# Predicted effects of CDR mutations in a nanobody against RNA polymerase subunit sigma-70

Target, RNA polymerase subunit sigma-70: MQALPLTPLDPLAAVAPEVGHLQRLLDVYGPLLTDHQREACRLRLDEDWSYTELAETFGCTRSGAYDLIRRAFTQLEHYEQRLGHAAELARRDAVEAGLRGRLSRLSAGRV

Starting nanobody: QVQLVESGGGLVQPGRSLRLSCAASGYIISLLTMAWYRQAPGKQRELVASITPDGSTDYADSVKGRFTISRDNGKNTVYLQMNSLKPEDTAVYYCNVASRRYWGQGTQVTVSS

Predicted structure:
Amino acid sequence: MQALPLTPLDPLAAVAPEVGHLQRLLDVYGPLLTDHQREACRLRLDEDWSYTELAETFGCTRSGAYDLIRRAFTQLEHYEQRLGHAAELARRDAVEAGLRGRLSRLSAGRV
Amino acid sequence: QVQLVESGGGLVQPGRSLRLSCAASGYIISLLTMAWYRQAPGKQRELVASITPDGSTDYADSVKGRFTISRDNGKNTVYLQMNSLKPEDTAVYYCNVASRRYWGQGTQVTVSS
């Protein structure tokens, strides 16, 4: 098996909605991860640390930091596939946000 | 939310000792490489000492044998014991993670007759 290319694909190279999805999975399923996985994911997702910053601080290679994060994200997606709890919470939050937005527009008057 | 707060600096005579503290919140310091840096007036910030999650330490040549980095994971706090202080140790001292992501206010150490 050949090593990854010099610039491995970033699991978060996609747009902001995928970051938000993974942040919700981390909120719901984070307790099922190791402390190491959970802290790495929090720094990557919530603090926007690069894989170089993670590697320096955890004392591993950049590829090791990438693999740590990729495996943790795969685990989070696996839990959601089986349990569906984060999708249900996201639906409830979206309904609430829609209601708050309508109330805010009514309070500010019409433009 | 990440916060690092340095304390323990002051004005001391050459040959004396100080102990600096860095209280961390928002990090689990047992998992992270932590470090002390210093910046003298008109100079660039330089690494002074580091400690890895497994407890390995490293020091700048100018402080080796005089300074000791340590941590207390239960208090989530990193320390720098500074012995045999010299005027050239005068600087603002900062702690950080190895990635140098967030800088606090630092703590001033002044070594003067």

All structures, and all changes in binding, were computed rather than measured.

## R101N

The first variant was made in the starting design, which served as the parent until a variant improved on it. R101, in CDR3, lay against W49 and E53 of the target, formed a salt bridge with E53, and its side chain hydrogen-bonded to the backbone of E47 and D48. The model suggested that R101N left affinity for the target lower than before, and the parent was kept. N101 could not be placed with confidence. Asparagine is shorter and uncharged, so the loss of the charge pairing with E53 is a likely reason.

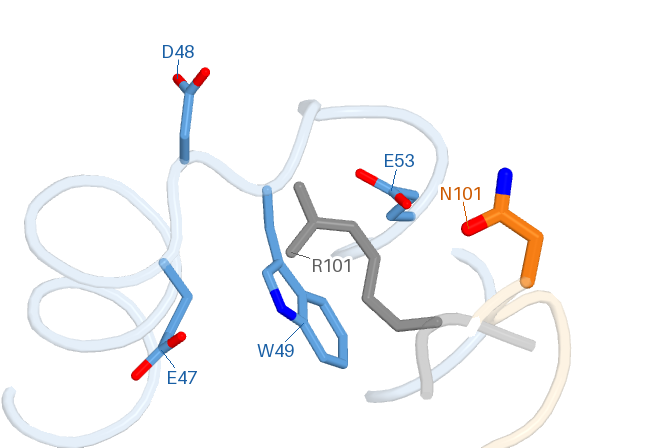
Close-up of R101N, with the variant laid onto the parent's pose: old side chain gray, new one orange, and target residues E47, D48, W49 and E53 blue. Throughout, dashed lines are the polar contacts of just the one model drawn; the text counts only contacts that most of the models share.

## L31A

L31, in CDR1, rested on D35 and E39 of the target. Introduced into the parent, L31A was predicted to produce a loss in binding, and it was not carried forward. The modelled position of A31 was too uncertain to read contacts from. Alanine offers much less nonpolar surface than leucine, which probably contributed.

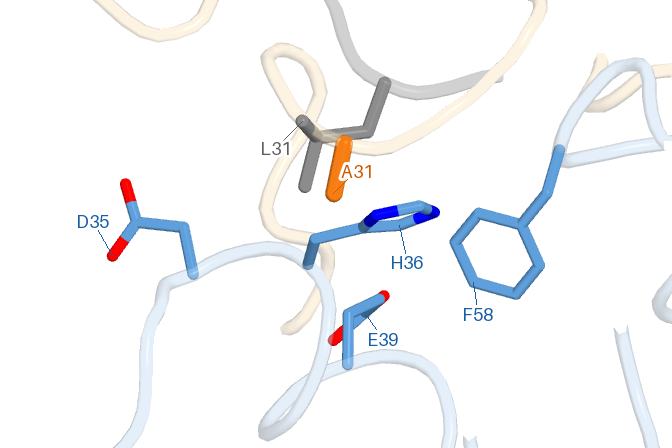
Close-up of L31A with target residues D35, H36, E39 and F58.

## T33I

T33, in CDR1, sat against T57 of the target. It shared a backbone-to-backbone hydrogen bond with T57, and its side chain made another to the T57 backbone. T33I left the nanobody a stronger binder, by prediction, and became part of the parent. I33 kept the backbone-to-backbone bond and touched both T57 and G59. The side-chain hydrogen bond was gone, as was the one from R101 to the backbone of D48. Extra nonpolar contact from the larger isoleucine may have outweighed these losses.

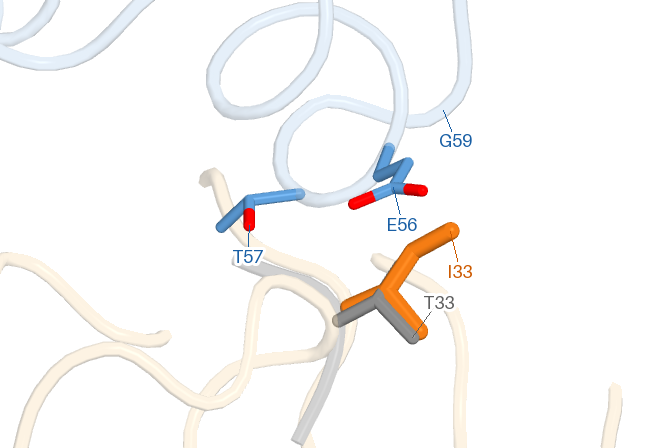
Close-up of T33I with target residues E56, T57 and G59.

## L31P

L31 still lay against D35 and E39 in the new parent. The model suggested that L31P left affinity for the target higher than before, and the mutation was carried forward. P31 made contact with H36, E39 and F58, giving up D35. Proline is compact, nonpolar and rigid, and may have held this part of the loop in a favorable shape while meeting F58.

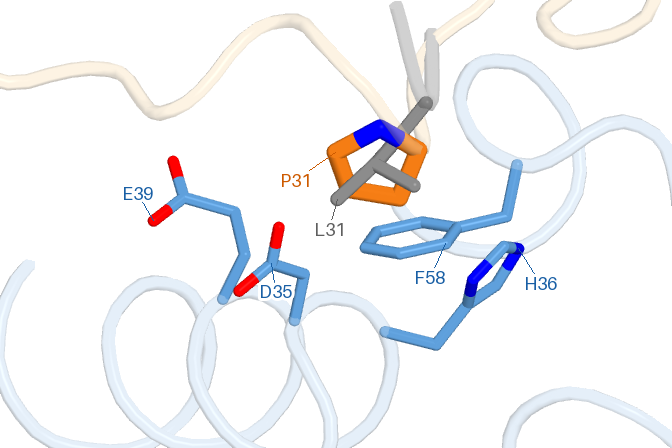
Close-up of L31P with target residues D35, H36, E39 and F58.

## I33H

In this parent I33 touched T57, F58 and G59 and kept its backbone-to-backbone hydrogen bond with T57. Introduced into the parent, I33H was predicted to produce a large loss in binding, and I33 was retained. The model did not settle on a reliable placement for H33. A polar ring is probably a poor substitute for isoleucine's nonpolar side chain here.

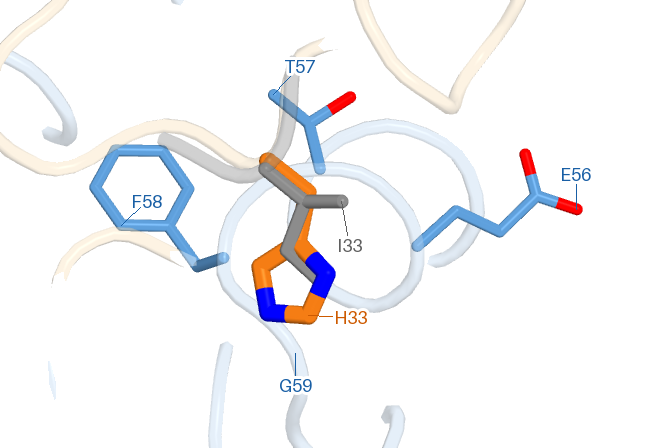
Close-up of I33H with target residues E56, T57, F58 and G59.

## P31T

P31 was in contact with H36, E39 and F58 of the target. P31T left the nanobody a weaker binder, by prediction, and P31 stayed. T31 touched D35, H36 and F58 but not E39. In CDR3, V97 lost its contact with T57, and S99 lost a side-chain hydrogen bond to the same residue. Threonine is more polar than proline and lacks its rigid ring, and either difference could have contributed.

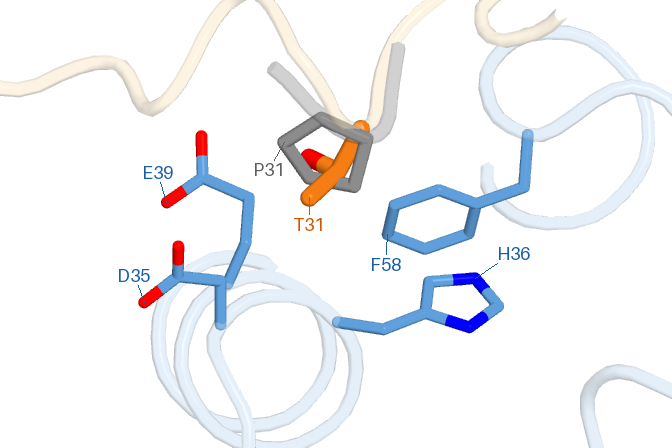
Close-up of P31T with target residues D35, H36, E39 and F58.

## Y102N

Y102, near the end of CDR3, made a side-chain hydrogen bond to E47 of the target. The model suggested that Y102N left affinity for the target higher than before, and the mutation joined the parent. N102 had no lasting contact with the target. The contacts therefore do not explain the gain; they show only that the bond to E47 was dispensable in the model.

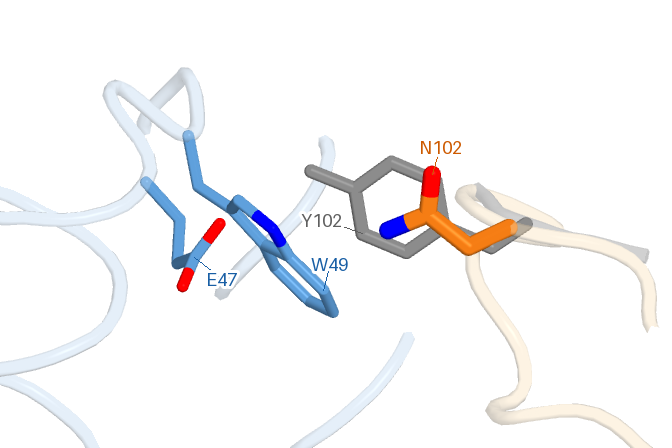
Close-up of Y102N with target residues E47 and W49.

## L32M

L32, in CDR1, lay against T57 and F58. Introduced into the parent, L32M was predicted to produce no net change in binding, and the parent kept L32. M32 held both contacts and added E39, while P31 lost its contact with E39 and S99 lost its contact with W49. Both side chains are nonpolar and similar in size, which fits the even result.

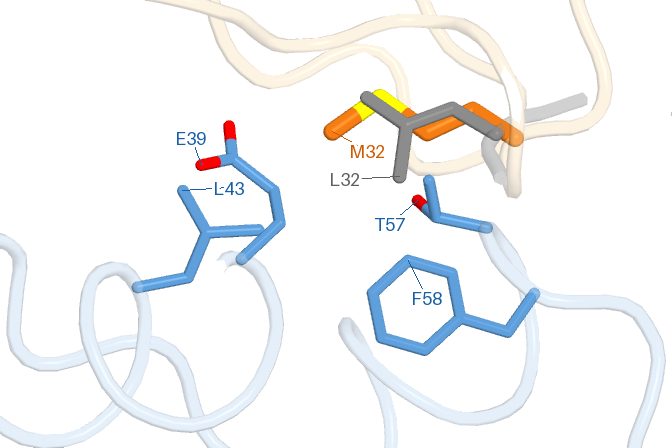
Close-up of L32M with target residues E39, L43, T57 and F58.

## R101G

R101 still touched W49 and E53, paired its charge with E53, and hydrogen-bonded through its side chain to the backbone of E47. R101G left the nanobody a much weaker binder, by prediction, and was not adopted. G101 had no stable contact with the target. The side chain of neighboring R100 formed hydrogen bonds to the backbone of E47 and D48, and L32 gained contact with E39. Y27 and S99, however, lost W49, and V97 lost T57. Glycine has no side chain with which to replace arginine's charge or reach, and R100 apparently did not compensate.

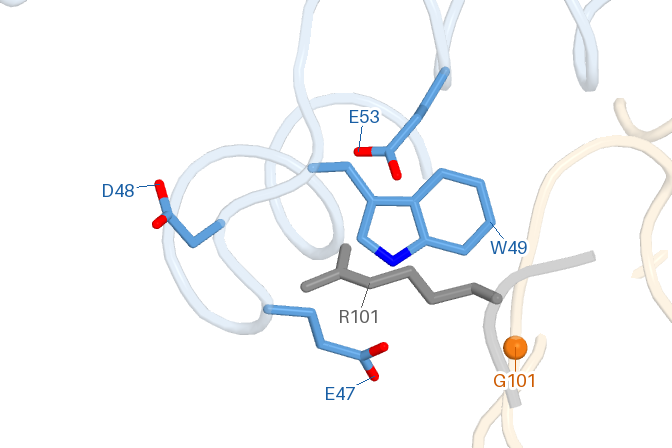
Close-up of R101G with target residues E47, D48, W49 and E53.

## P31Y

P31 again contacted H36, E39 and F58. The model suggested that P31Y left affinity for the target far lower than before, so proline remained. Y31 had no dependable modelled position. Tyrosine is much bulkier than proline, and its size may not have been accommodated.

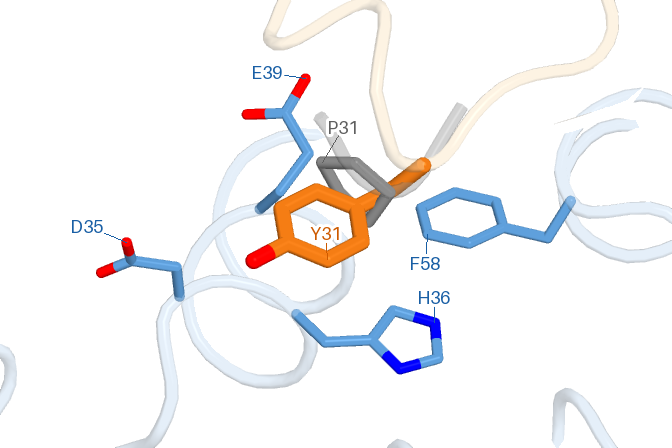
Close-up of P31Y with target residues D35, H36, E39 and F58.

## I33V

I33 touched T57 and G59 and kept the backbone-to-backbone hydrogen bond with T57. Introduced into the parent, I33V was predicted to produce a loss in binding, and isoleucine was kept. V33 preserved the hydrogen bond and the contact with T57 but no longer reached G59. Elsewhere, A98 gained contact with E56 and I28 lost contact with D35. Valine is nonpolar but smaller than isoleucine, so the lost contact surface is a plausible cause.

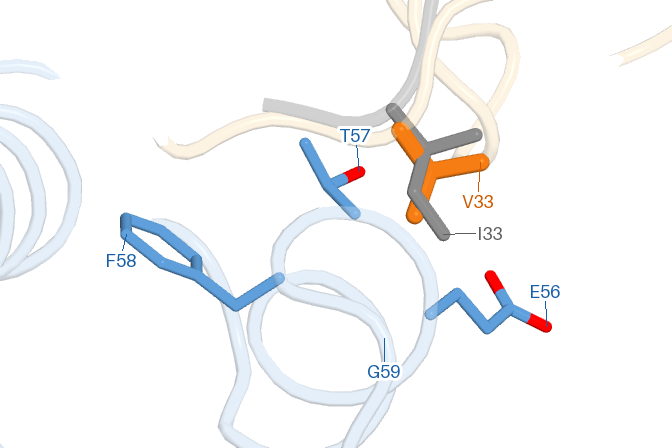
Close-up of I33V with target residues E56, T57, F58 and G59.

## S99G

S99, in CDR3, lay against W49 and E53 and formed two hydrogen bonds to T57, one from its backbone and one from its side chain. S99G left the nanobody a weaker binder, by prediction, and S99 was kept. G99 retained only the backbone hydrogen bond. The missing hydroxyl-bearing side chain probably accounts for at least part of the loss.

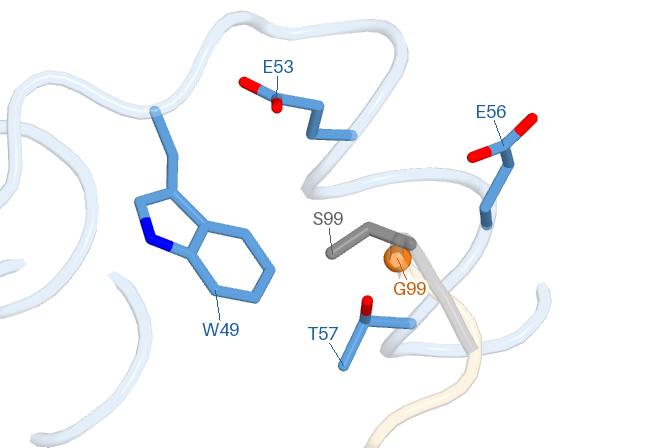
Close-up of S99G with target residues W49, E53, E56 and T57.

## S99P

The same serine contacts with W49, E53 and T57 were at stake in this variant. The model suggested that S99P left affinity for the target lower than before, and the parent was unchanged. P99 had only a marginal contact with E56, and both hydrogen bonds from position 99 were lost. V97 gained a backbone hydrogen bond to T57 but lost its side-chain contact there, while I33 reached F58 and A98 reached W49. Proline cannot supply serine's hydroxyl, a likely part of the deficit.

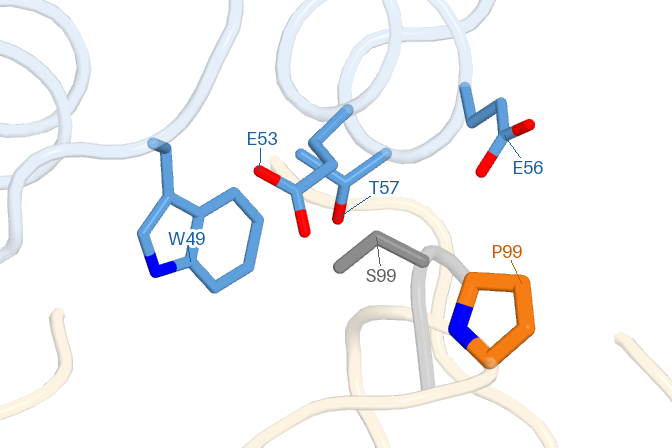
Close-up of S99P with target residues W49, E53, E56 and T57.

## S99R

S99 was next replaced by a long, positively charged residue, with the same W49, E53 and T57 contacts in the parent. Introduced into the parent, S99R was predicted to produce a large loss in binding, and it was rejected. R99 still touched W49 and E53, kept the backbone hydrogen bond to T57 and added a salt bridge with E53. A98 also gained contact with E56, but Y27 lost L43, I33 lost T57 and V97 lost W49. The bulk of arginine may have disturbed these neighbors, at a cost the new salt bridge did not repay.

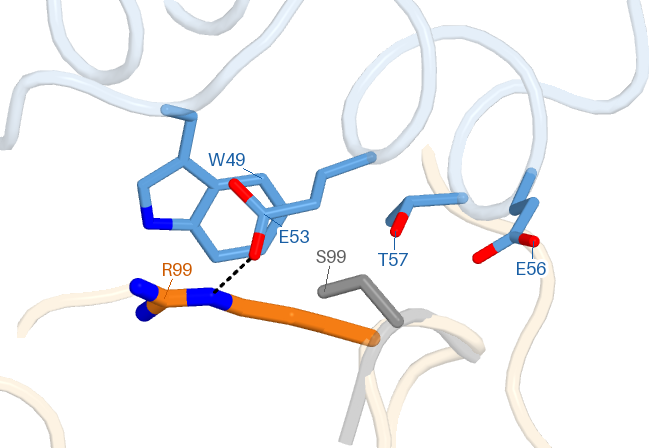
Close-up of S99R with target residues W49, E53, E56 and T57.

## G26W with I28T

Two CDR1 mutations were introduced together. G26 made a backbone hydrogen bond to R42 of the target; I28 touched D35 and E39 and made a backbone hydrogen bond to E39. G26W with I28T left the nanobody a stronger binder, by prediction, and both mutations were carried forward. W26 kept the bond to R42 and added contacts with R42, L43 and E47. T28 reproduced the contacts of I28, and R101 lost its hydrogen bond to the backbone of E47. The broad aromatic surface of tryptophan may have helped, but this variant alone could not divide the credit.

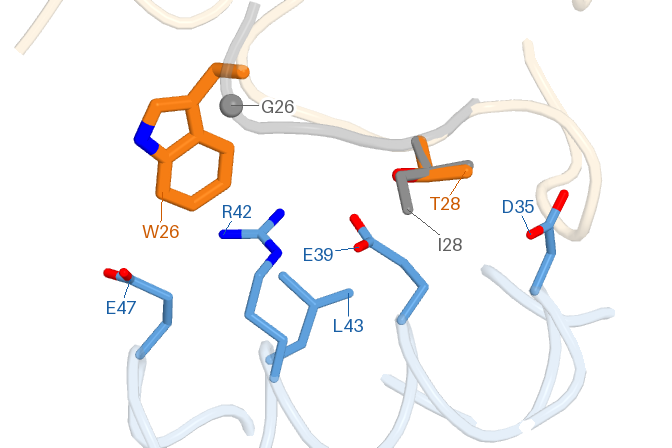
Close-up of G26W and I28T with target residues D35, E39, R42, L43 and E47.

## L32Y

L32 remained against T57 and F58. The model suggested that L32Y left affinity for the target far lower than before, and L32 was retained. No trustworthy placement emerged for Y32. Tyrosine is larger and more polar than leucine or methionine, and may not suit the space that those two shared.

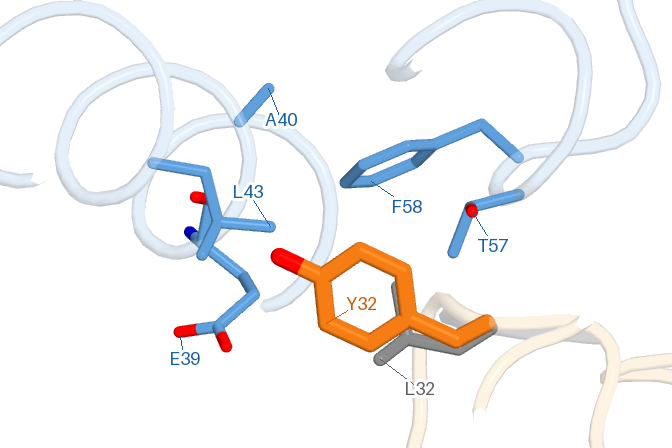
Close-up of L32Y, with the variant laid onto the parent's pose, and target residues E39, A40, L43, T57 and F58.

## P31L

This variant restored the original leucine in the current parent, where P31 touched D35, H36, E39 and F58. Introduced into the parent, P31L was predicted to produce a large loss in binding, and proline was kept. L31 was not positioned with confidence. Leucine is nonpolar too, so proline's rigidity may be what matters.

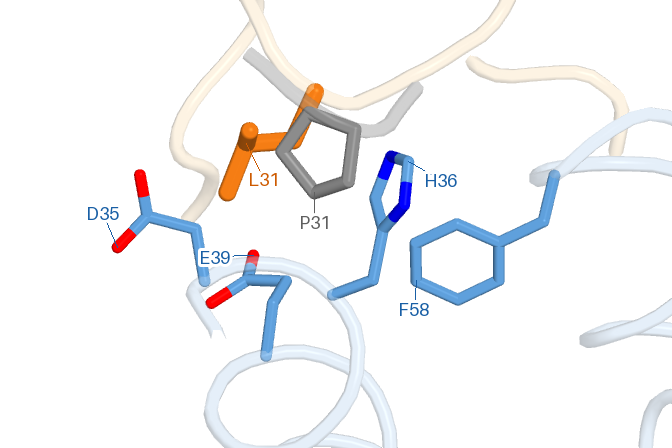
Close-up of P31L with target residues D35, H36, E39 and F58.

## W26G

This variant reversed one of the paired mutations while keeping T28. W26 touched R42, L43 and E47 and made a backbone hydrogen bond to R42. W26G left the nanobody a weaker binder, by prediction, and W26 stayed. G26 kept only the backbone bond. T28 lost its contacts with D35 and E39, although R101 regained its hydrogen bond to the backbone of E47. The result supports a contribution from the tryptophan side chain in the presence of T28, probably through its large contact surface.

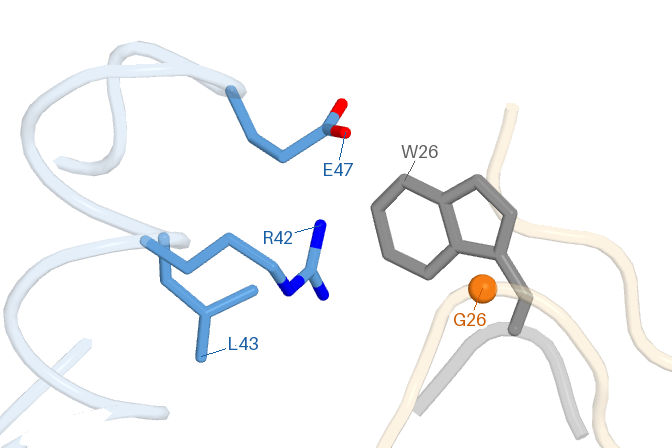
Close-up of W26G with target residues R42, L43 and E47.

## T28R with P31I

Two CDR1 mutations were again combined. T28 touched D35 and E39 and made a backbone hydrogen bond to E39; P31 touched D35, H36, E39 and F58. The model suggested that T28R with P31I left affinity for the target far lower than before, and neither mutation was adopted. R28 formed a salt bridge with D35 but lay near the target's R38, which is also positive. I31 lost F58, W26 lost L43, and S30 lost a hydrogen bond to D35, while R101 regained one to the backbone of E47. Charge repulsion from R38 may have contributed, but the two mutations were not separated.

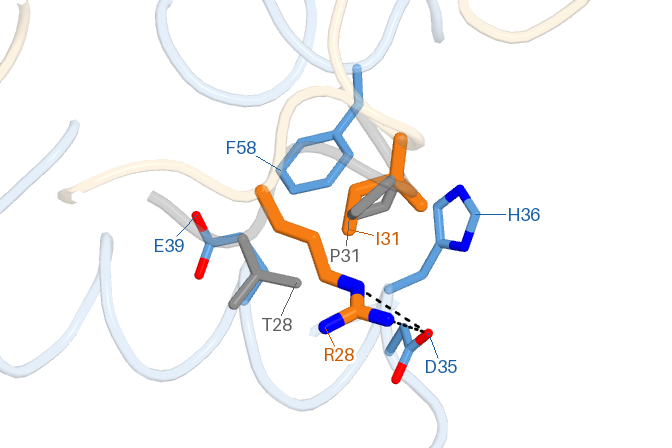
Close-up of T28R and P31I with target residues D35, H36, E39 and F58.

## Final design

The best design carried G26W, I28T, L31P, T33I and Y102N, and was predicted to bind far better than the starting nanobody.

Final nanobody: QVQLVESGGGLVQPGRSLRLSCAASWYTISPLIMAWYRQAPGKQRELVASITPDGSTDYADSVKGRFTISRDNGKNTVYLQMNSLKPEDTAVYYCNVASRRNWGQGTQVTVSS

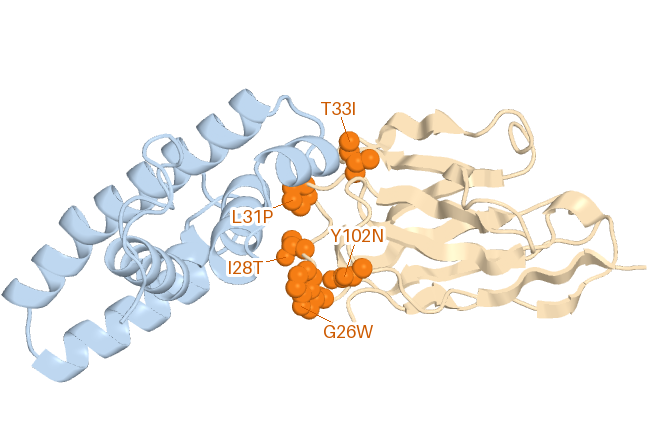
The whole final complex, with the target pale blue, the binder pale orange, and the side chains that differ from the start shown as orange spheres.

## What this target wants from a binder

The predictions favor a nonpolar CDR1 surface over the target's T57, F58 and G59. Position 33 should carry isoleucine: threonine and valine ranked lower, and histidine far lower. Position 32 accepts leucine or methionine, but not tyrosine.

Position 31, facing D35, H36, E39 and F58, favors proline. Leucine, threonine and tyrosine all ranked below it; isoleucine was tried only alongside T28R. Position 26 favors tryptophan against R42, L43 and E47, at least with threonine at position 28. The separate value of I28T remains unknown, as does that of T28R, though arginine there would sit close to the target's R38.

In CDR3, position 101 needs a long, positively charged side chain to meet W49 and E53; asparagine and glycine both fell short. Position 99 favors a small side chain with a hydroxyl, as in serine, for W49, E53 and T57. Glycine and proline were worse there, and arginine much worse despite its salt bridge. Asparagine is preferred to tyrosine at position 102, for reasons the contacts do not reveal.

The main things to avoid are bulky replacements at positions 31, 32 and 99, loss of the positive charge at 101, and the assumption that one added salt bridge will offset contacts lost around it.